Researcher: A tyrosine on a target loop sits at the centre of this site, contacted by two helices of a 66-residue minibinder. The target is a lipoyl-binding domain-containing protein from Amycolatopsis.

Target sequence: MESGIRVSVESAEPALAGTVVCVVRCLGGPVSVGDVFELATLEHDADAPIDLRVTSIQRYDHAVDSLEPPHTAKLELKGQGMSLLARARELRGSAGAGHAGFCRWSGS

Starting binder: SIDLRRARRYLYRYFERGDEEGFVRFLRRNGISERLIRQFIDMNRGFEDPFEILWSDLKDFIRIVQ

Folding the sequences together gives this model.
């Protein structure tokens, strides 16, 4: 499987500054501050595109720079698709999303 | 510092037998605030995870909060 980021979502709630805080367990990582989730798997196994950046990671009142499998954390997320998080089971993305697709020898 | 062998044993009793009070008391006796202990429990309650996953998270919890 490709290197990527993946978390399961237990809960999500709005936070200050127009973000959403999710309780997650890291299933594939590490997940770092600044990483982007690109796909949400919803309650009925339906996938939806999202564009949600990790703005912070908090474990037990401590801000951390990264989250490793299999640990749980509160992730603060911002971007497109925040309204879907109440129905999301998992979030997935690529480490360093936004860079891989256009700079990798694309064959052009 | 916390005896990790005993911590694993108390986590096992909680995970397998429901002895939450024994787990909380052990961690509290070792200087961890009840508020943080409750956060560990709450952050892990909603996931149906194998014991080894909870153990890994507990070890990291102890490292962070001590």
């Amino acid at each position: 499987m490709e290197s990527g980021i993946r978390v399961s979502v237990e809960s999500a709630e709005p936070a200050l500054a127009g973000t959403v805080v999710c309780v997650v367990r890291c299933l594939g990582g590490p997940v770092s501050v600044g990483d982007v989730f690109e796909l949400a798997t919803l309650e009925h196994d339906a996938d939806a595109p999202i564009d949600l950046r990790v703005t912070s990671i908090q474990r037990y009142d401590h801000a951390v720079d990264s989250l490793e499998p299999p640990h749980t954390a509160k992730l603060e997320l911002k971007g497109q698709g925040m309204s879907l998080l109440a129905r999301a089971r998992e979030l997935r993305g690529s480490a360093g999303a936004g860079h891989a697709g256009f700079c990798r020898w694309s064959g052009s | 510092s916390i005896d990790l062998r005993r911590a694993r044993r108390y986590l096992y009793r909680y995970f397998e037998r429901g002895d939450e009070e024994g787990f909380v008391r052990f961690l509290r006796r070792n200087g961890i605030s009840e508020r943080l202990i409750r956060q560990f429990i709450d952050m892990n309650r909603g996931f149906e995870d194998p014991f080894e996953i909870l153990w890994s998270d507990l070890k990291d919890f102890i490292r962070i909060v001590q």

Modeller: All structures and binding outcomes here are computed, not measured. That tyrosine is target Y60. Binder helix 3 meets it along with target D61 and nearby strands, the following loop lies against target R25, and helix 4 also reaches target R59 and H71. Each trial makes swaps in the current lead, initially the starting binder.

Researcher: Might the binder swap D60E be expected to weaken binding?

Modeller: Yes, poorer binding is expected. Binder D60, on helix 4, forms a salt bridge with target R59 and rests against target H71. Glutamate keeps the charge and adds length, but the variant has no reliable placement to explain the loss.

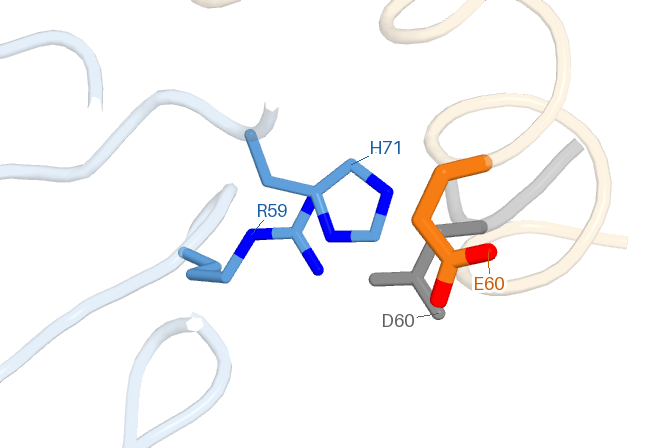
Binder D60E beside target R59 and H71, with the old side chain gray, the new one orange and target residues blue. Each close-up shows one of several predicted models, with close polar atoms joined by dashes; the discussion ignores those that don't recur across predictions.

Researcher: Is Q39K with D60L better, worse or the same for binding?

Modeller: Worse, by prediction. Binder Q39, on helix 3, touches target Y60 and hydrogen-bonds to target D61. The new contacts are uncertain. Leucine cannot keep the salt bridge to target R59, but either swap could be responsible.

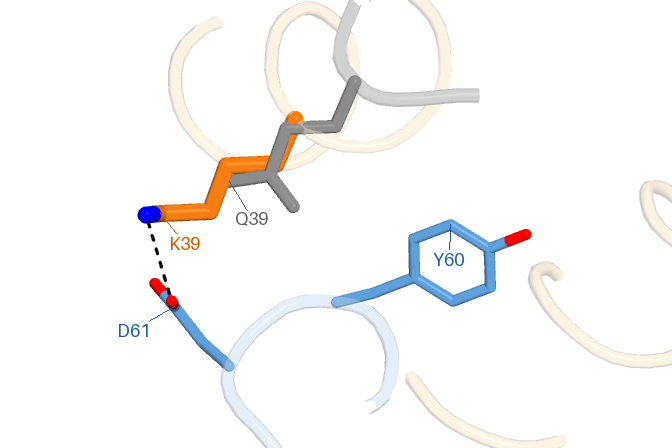
Binder Q39K beside target Y60 and D61.

Researcher: Is the D57E variant a stronger binder than the current lead?

Modeller: Yes, it is predicted to be far stronger, and becomes the current lead. Binder D57, on helix 4, already pairs with target R59, touches H71, and hydrogen-bonds to Y60 and the T72 backbone. Glutamate keeps all this, adds hydrogen bonds to the target's H71 and T72 side chains, and presses against Y60. Its extra methylene probably brings the carboxylate within better reach of this polar cluster, though binder S56 loses its packing against target P70.

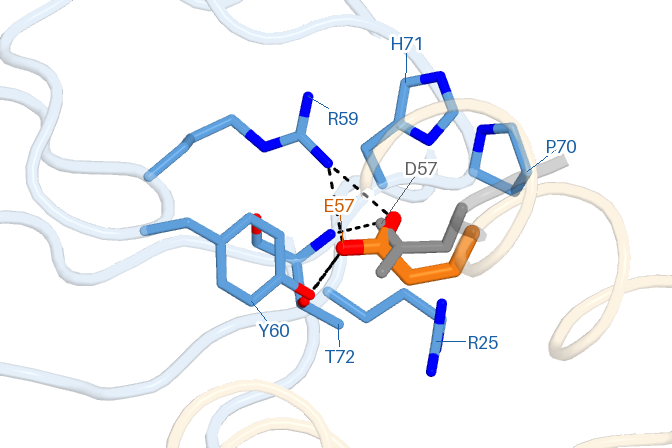
Binder D57E among target R59, Y60, H71 and T72.

Researcher: How does N44Y with E57D affect recognition of the target?

Modeller: Predicted recognition suffers greatly. Binder N44, on helix 3, hydrogen-bonds to target R25 and Y60, and tyrosine is much bulkier. No dependable bound arrangement emerges. Since E57D also undoes the previous gain, the tyrosine's own effect is unknown.

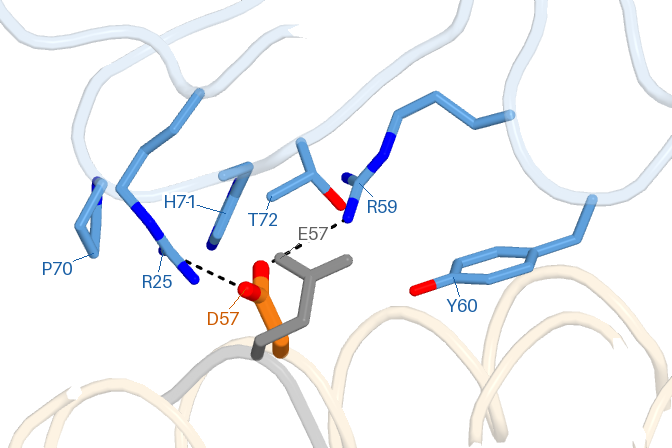
Binder E57D among target R59, Y60, H71 and T72.

Researcher: Might the D60N variant bind more poorly?

Modeller: Yes, poorer binding is expected. Asparagine still lies against target H71, but the salt bridge to target R59 becomes a hydrogen bond. Giving up the charge while keeping the same bulk may be the cost.

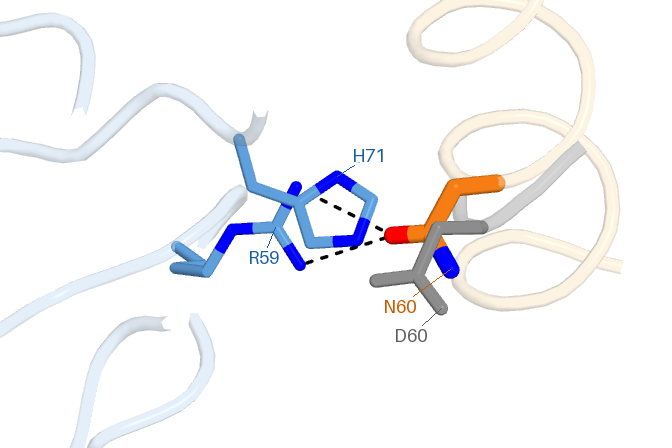
Binder D60N beside target R59 and H71.

Researcher: Is E57S better, worse or the same as the current lead?

Modeller: Far worse in predicted binding, with no trustworthy position on the target. Serine is short and neutral, so it presumably cannot tie together target R59, Y60, H71 and T72 as glutamate does.

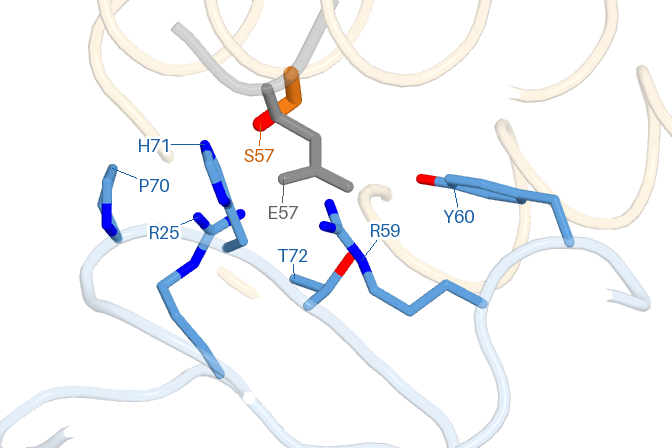
Binder E57S among target R59, Y60, H71 and T72.

Researcher: Does M43R make a stronger binder?

Modeller: No, a far weaker one is predicted. Binder M43, on helix 3, nestles against target V23, Y60, T72, A73 and K74. Where arginine would settle is unclear, but its charge probably suits this patch less than a flexible, nonpolar chain.

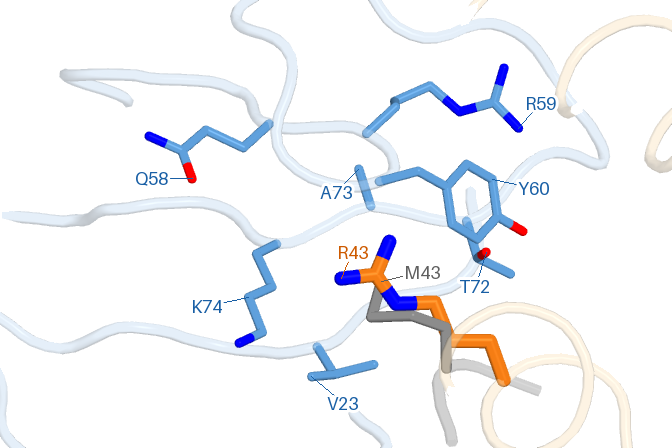
Binder M43R among target V23, Y60, T72, A73 and K74.

Researcher: What does D60E do to recognition now that the binder carries E57?

Modeller: Modelled recognition suffers. Glutamate retains the salt bridge to target R59 and the contact with H71, and binder I64 gains contact with target Y60. These contacts do not explain the decline.

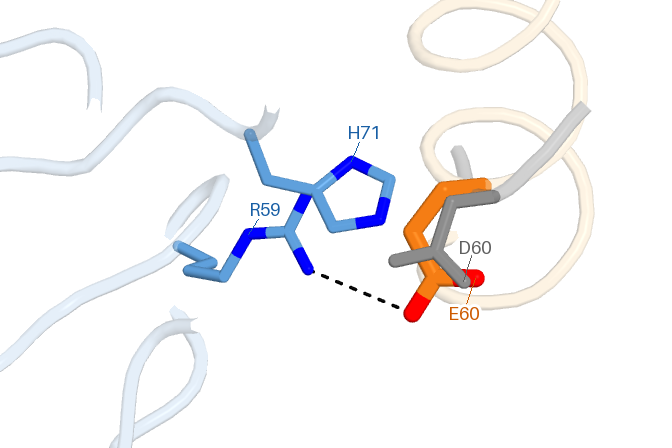
Binder D60E beside target R59 and H71.

Researcher: Might F40W with E57D weaken binding?

Modeller: Yes, much poorer binding is expected. Binder F40, on helix 3, leans on target Y60, and the variant's contacts cannot be assigned with confidence. Shortening binder E57 could account for the loss, so tryptophan cannot be judged separately.

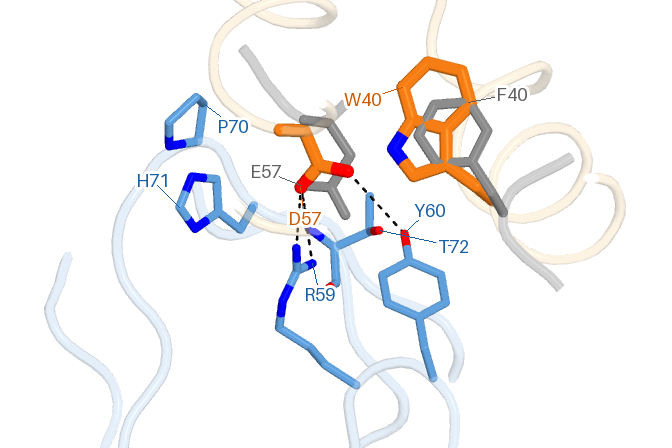
Binder F40W and E57D near target R59, Y60, H71 and T72.

Researcher: Is M43F better, worse or the same for binding?

Modeller: Far worse, as computed. The ring still meets target V23, Y60, T72 and K74, but not A73. Binder Q39 also loses its hydrogen bond to target D61, and binder F47 loses touch with target S8 and V23. A rigid ring may unsettle neighbours where methionine can bend to fit.

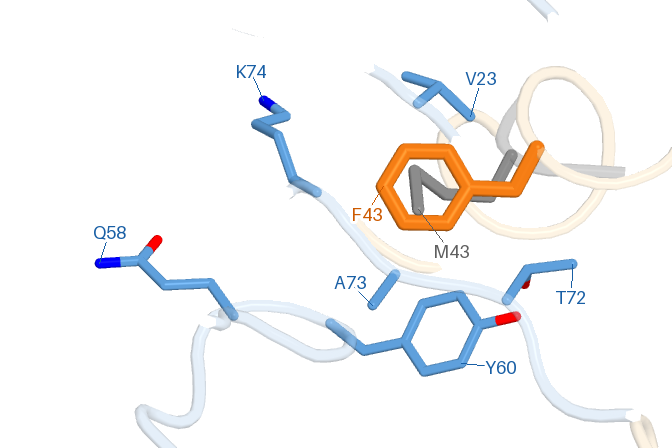
Binder M43F among target V23, Y60, T72, A73 and K74.

Researcher: Is the D60S variant a stronger binder than the current lead?

Modeller: Yes, stronger by prediction, so S60 joins E57 in the current lead. Serine trades the salt bridge with target R59 for a hydrogen bond and gives up the H71 contact, while binder N44 gains a hydrogen bond to target T72. Asparagine also hydrogen-bonds to target R59 yet fares worse, so serine's smallness may be what lets the interface settle.

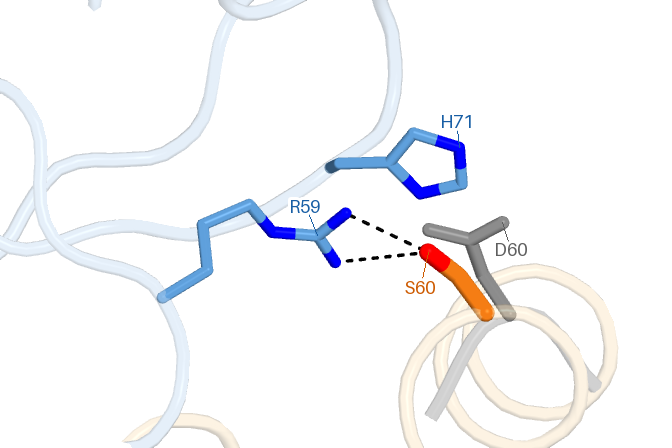
Binder D60S beside target R59 and H71.

Researcher: How does I64D affect recognition?

Modeller: Predicted recognition suffers badly. Binder I64, on helix 4, lies against target R59, Y60 and H62. Aspartate replaces that packing with a salt bridge to R59, which apparently cannot repay the lost nonpolar cover.

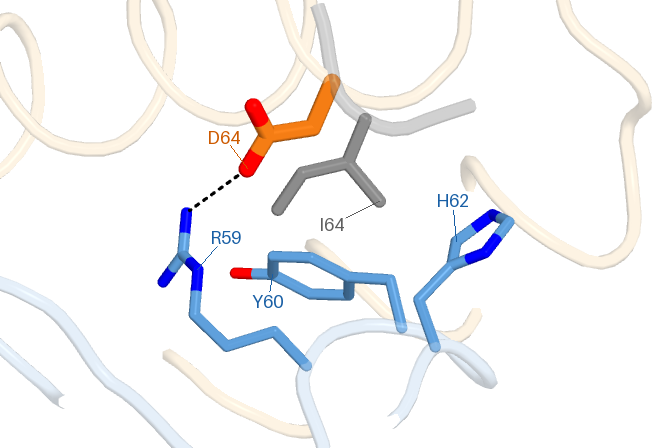
Binder I64D beside target R59, Y60 and H62.

Researcher: Might the E16A variant bind more poorly?

Modeller: No, predicted binding is similar. This position is on binder helix 1, where neither side chain makes lasting contact with the target. The current lead keeps E16.

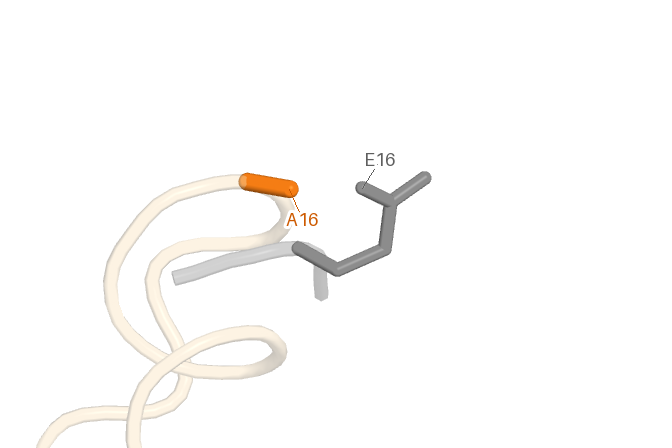
Binder E16A, with no target residue near enough to draw.

Researcher: Is N44H better, worse or the same as the current lead?

Modeller: Far worse in modelled binding. Binder N44 hydrogen-bonds to target R25, Y60 and T72, whereas histidine keeps only the T72 bond. Binder E57 also loses its hydrogen bond to target Y60 and its packing against T72, and binder M43 parts from target K74. The ring seems to disturb a closely fitted polar network.

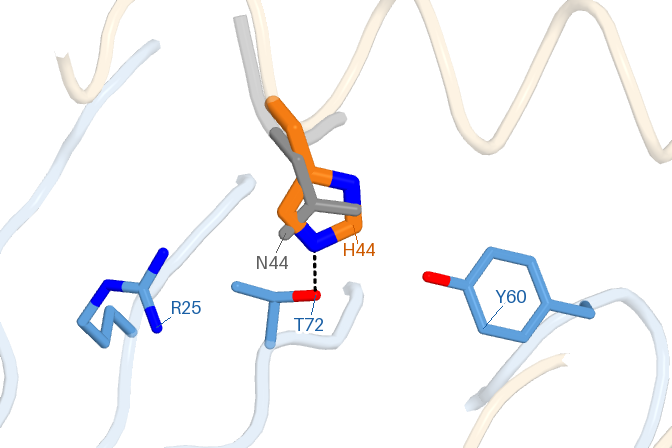
Binder N44H among target R25, Y60 and T72.

Researcher: With S60 in the binder, does M43R give stronger binding?

Modeller: No, weaker binding is predicted. Of methionine's packing partners, arginine keeps only target T72, and its charge sits close to target K74. Binder N44 loses its bond to target T72, and binder F47 leaves target V23. Lost packing and repulsion probably outweigh new contacts from binder S56 and S60 to target P70 and H71, respectively.

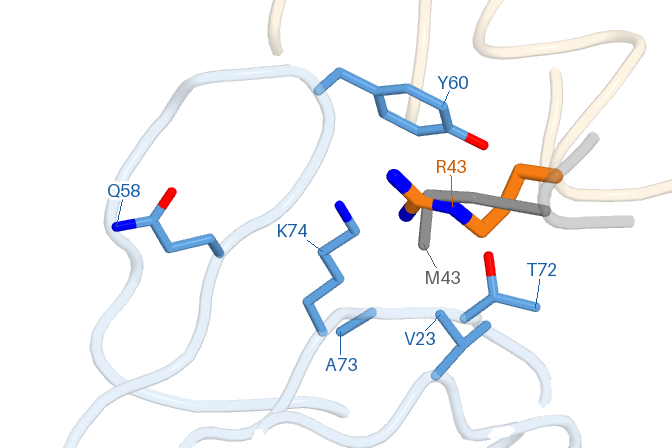
Binder M43R among target V23, Y60, T72, A73 and K74.

Researcher: What does D49V with S56E do to recognition?

Modeller: Predicted recognition improves, and both swaps enter the current lead. In the binder loop, D49's salt bridge with target R25 gives way to valine packing against that arginine. Position 56, on helix 4, only grazes target P70 and H71 before and after. Nonpolar contact with R25 may help, but neither swap is tested alone.

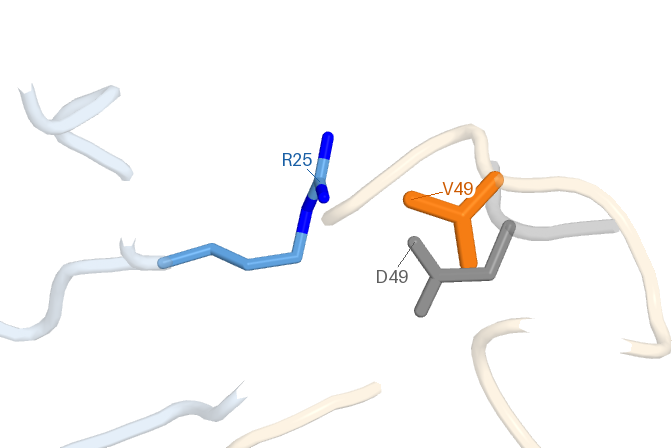
Binder D49V beside target R25.

Researcher: Might F61V be expected to weaken binding?

Modeller: Yes, much poorer binding is expected. Binder F61, on helix 4, sits against target Y60. Valine still reaches that tyrosine, but binder I64 no longer does. The broad phenyl ring probably covers it in a way a small branched chain cannot.

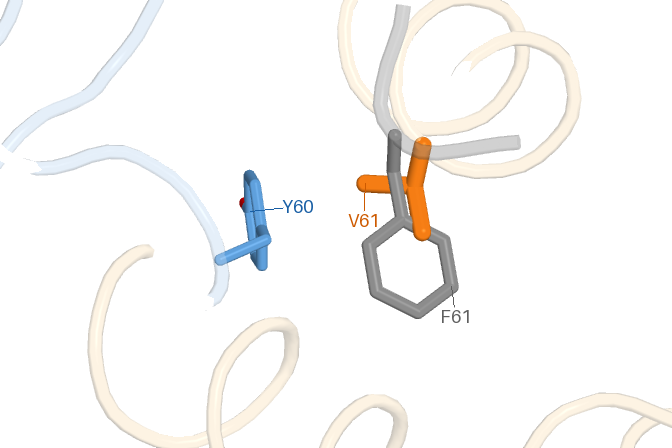
Binder F61V beside target Y60.

Researcher: Is F47V with F61W better, worse or the same for binding?

Modeller: Worse, by prediction. Binder F47, in the loop, spreads across target S8, E10, V23, V24 and R25, while valine only brushes E10 and R25. Tryptophan keeps contact with target Y60, but binder L36 and I64 lose theirs, although binder N44 gains a hydrogen bond to target R25. Reduced strand coverage, crowding around the tyrosine or both could be responsible.

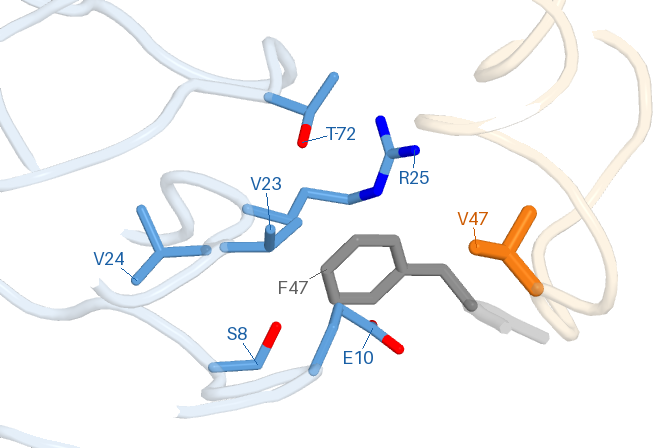
Binder F47V beside target S8, E10, V23, V24 and R25.

Researcher: Which design is best overall?

Modeller: The one carrying D49V, S56E, D57E and D60S. It is predicted to bind far better than the start, with a confidently modelled interface.

Final binder: SIDLRRARRYLYRYFERGDEEGFVRFLRRNGISERLIRQFIDMNRGFEVPFEILWEELKSFIRIVQ

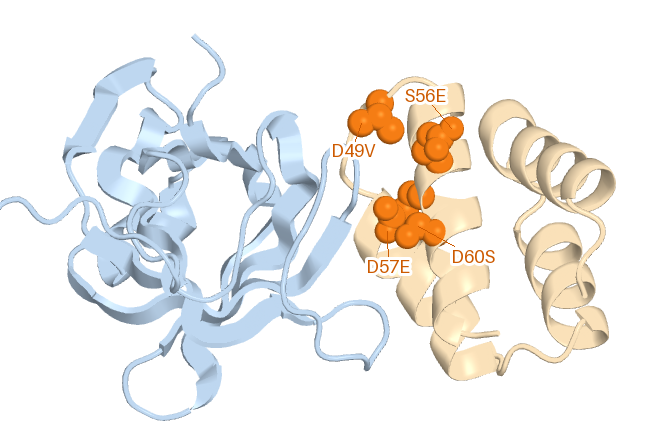
The final complex, with the target pale blue, the binder pale orange and side chains that differ from the start as orange spheres.

Researcher: What does this target want from a binder?

Modeller: The predictions favor a nonpolar surround for target Y60, supplied by binder L36, F40, M43, F61 and I64, together with well-fitted polar contacts. Binder position 57 does best with glutamate reaching target R59, Y60, H71 and T72, and position 44 with a compact asparagine. Flexible methionine is preferred at binder position 43, small serine at 60, phenylalanine at 61 and isoleucine at 64. Around this core, binder F47 and V49 cover the target's strand surface, and binder R35 and Q39 engage target D61, though their separate contributions are untested.

On the binder, the predictions argue against shortening E57, putting arginine or phenylalanine at 43, histidine at 44, glutamate or asparagine at 60, valine at 61 or aspartate at 64. They favor fit over simply adding salt bridges: an acid facing target R59 suits binder position 57, but neutral side chains do better at 60 and 64.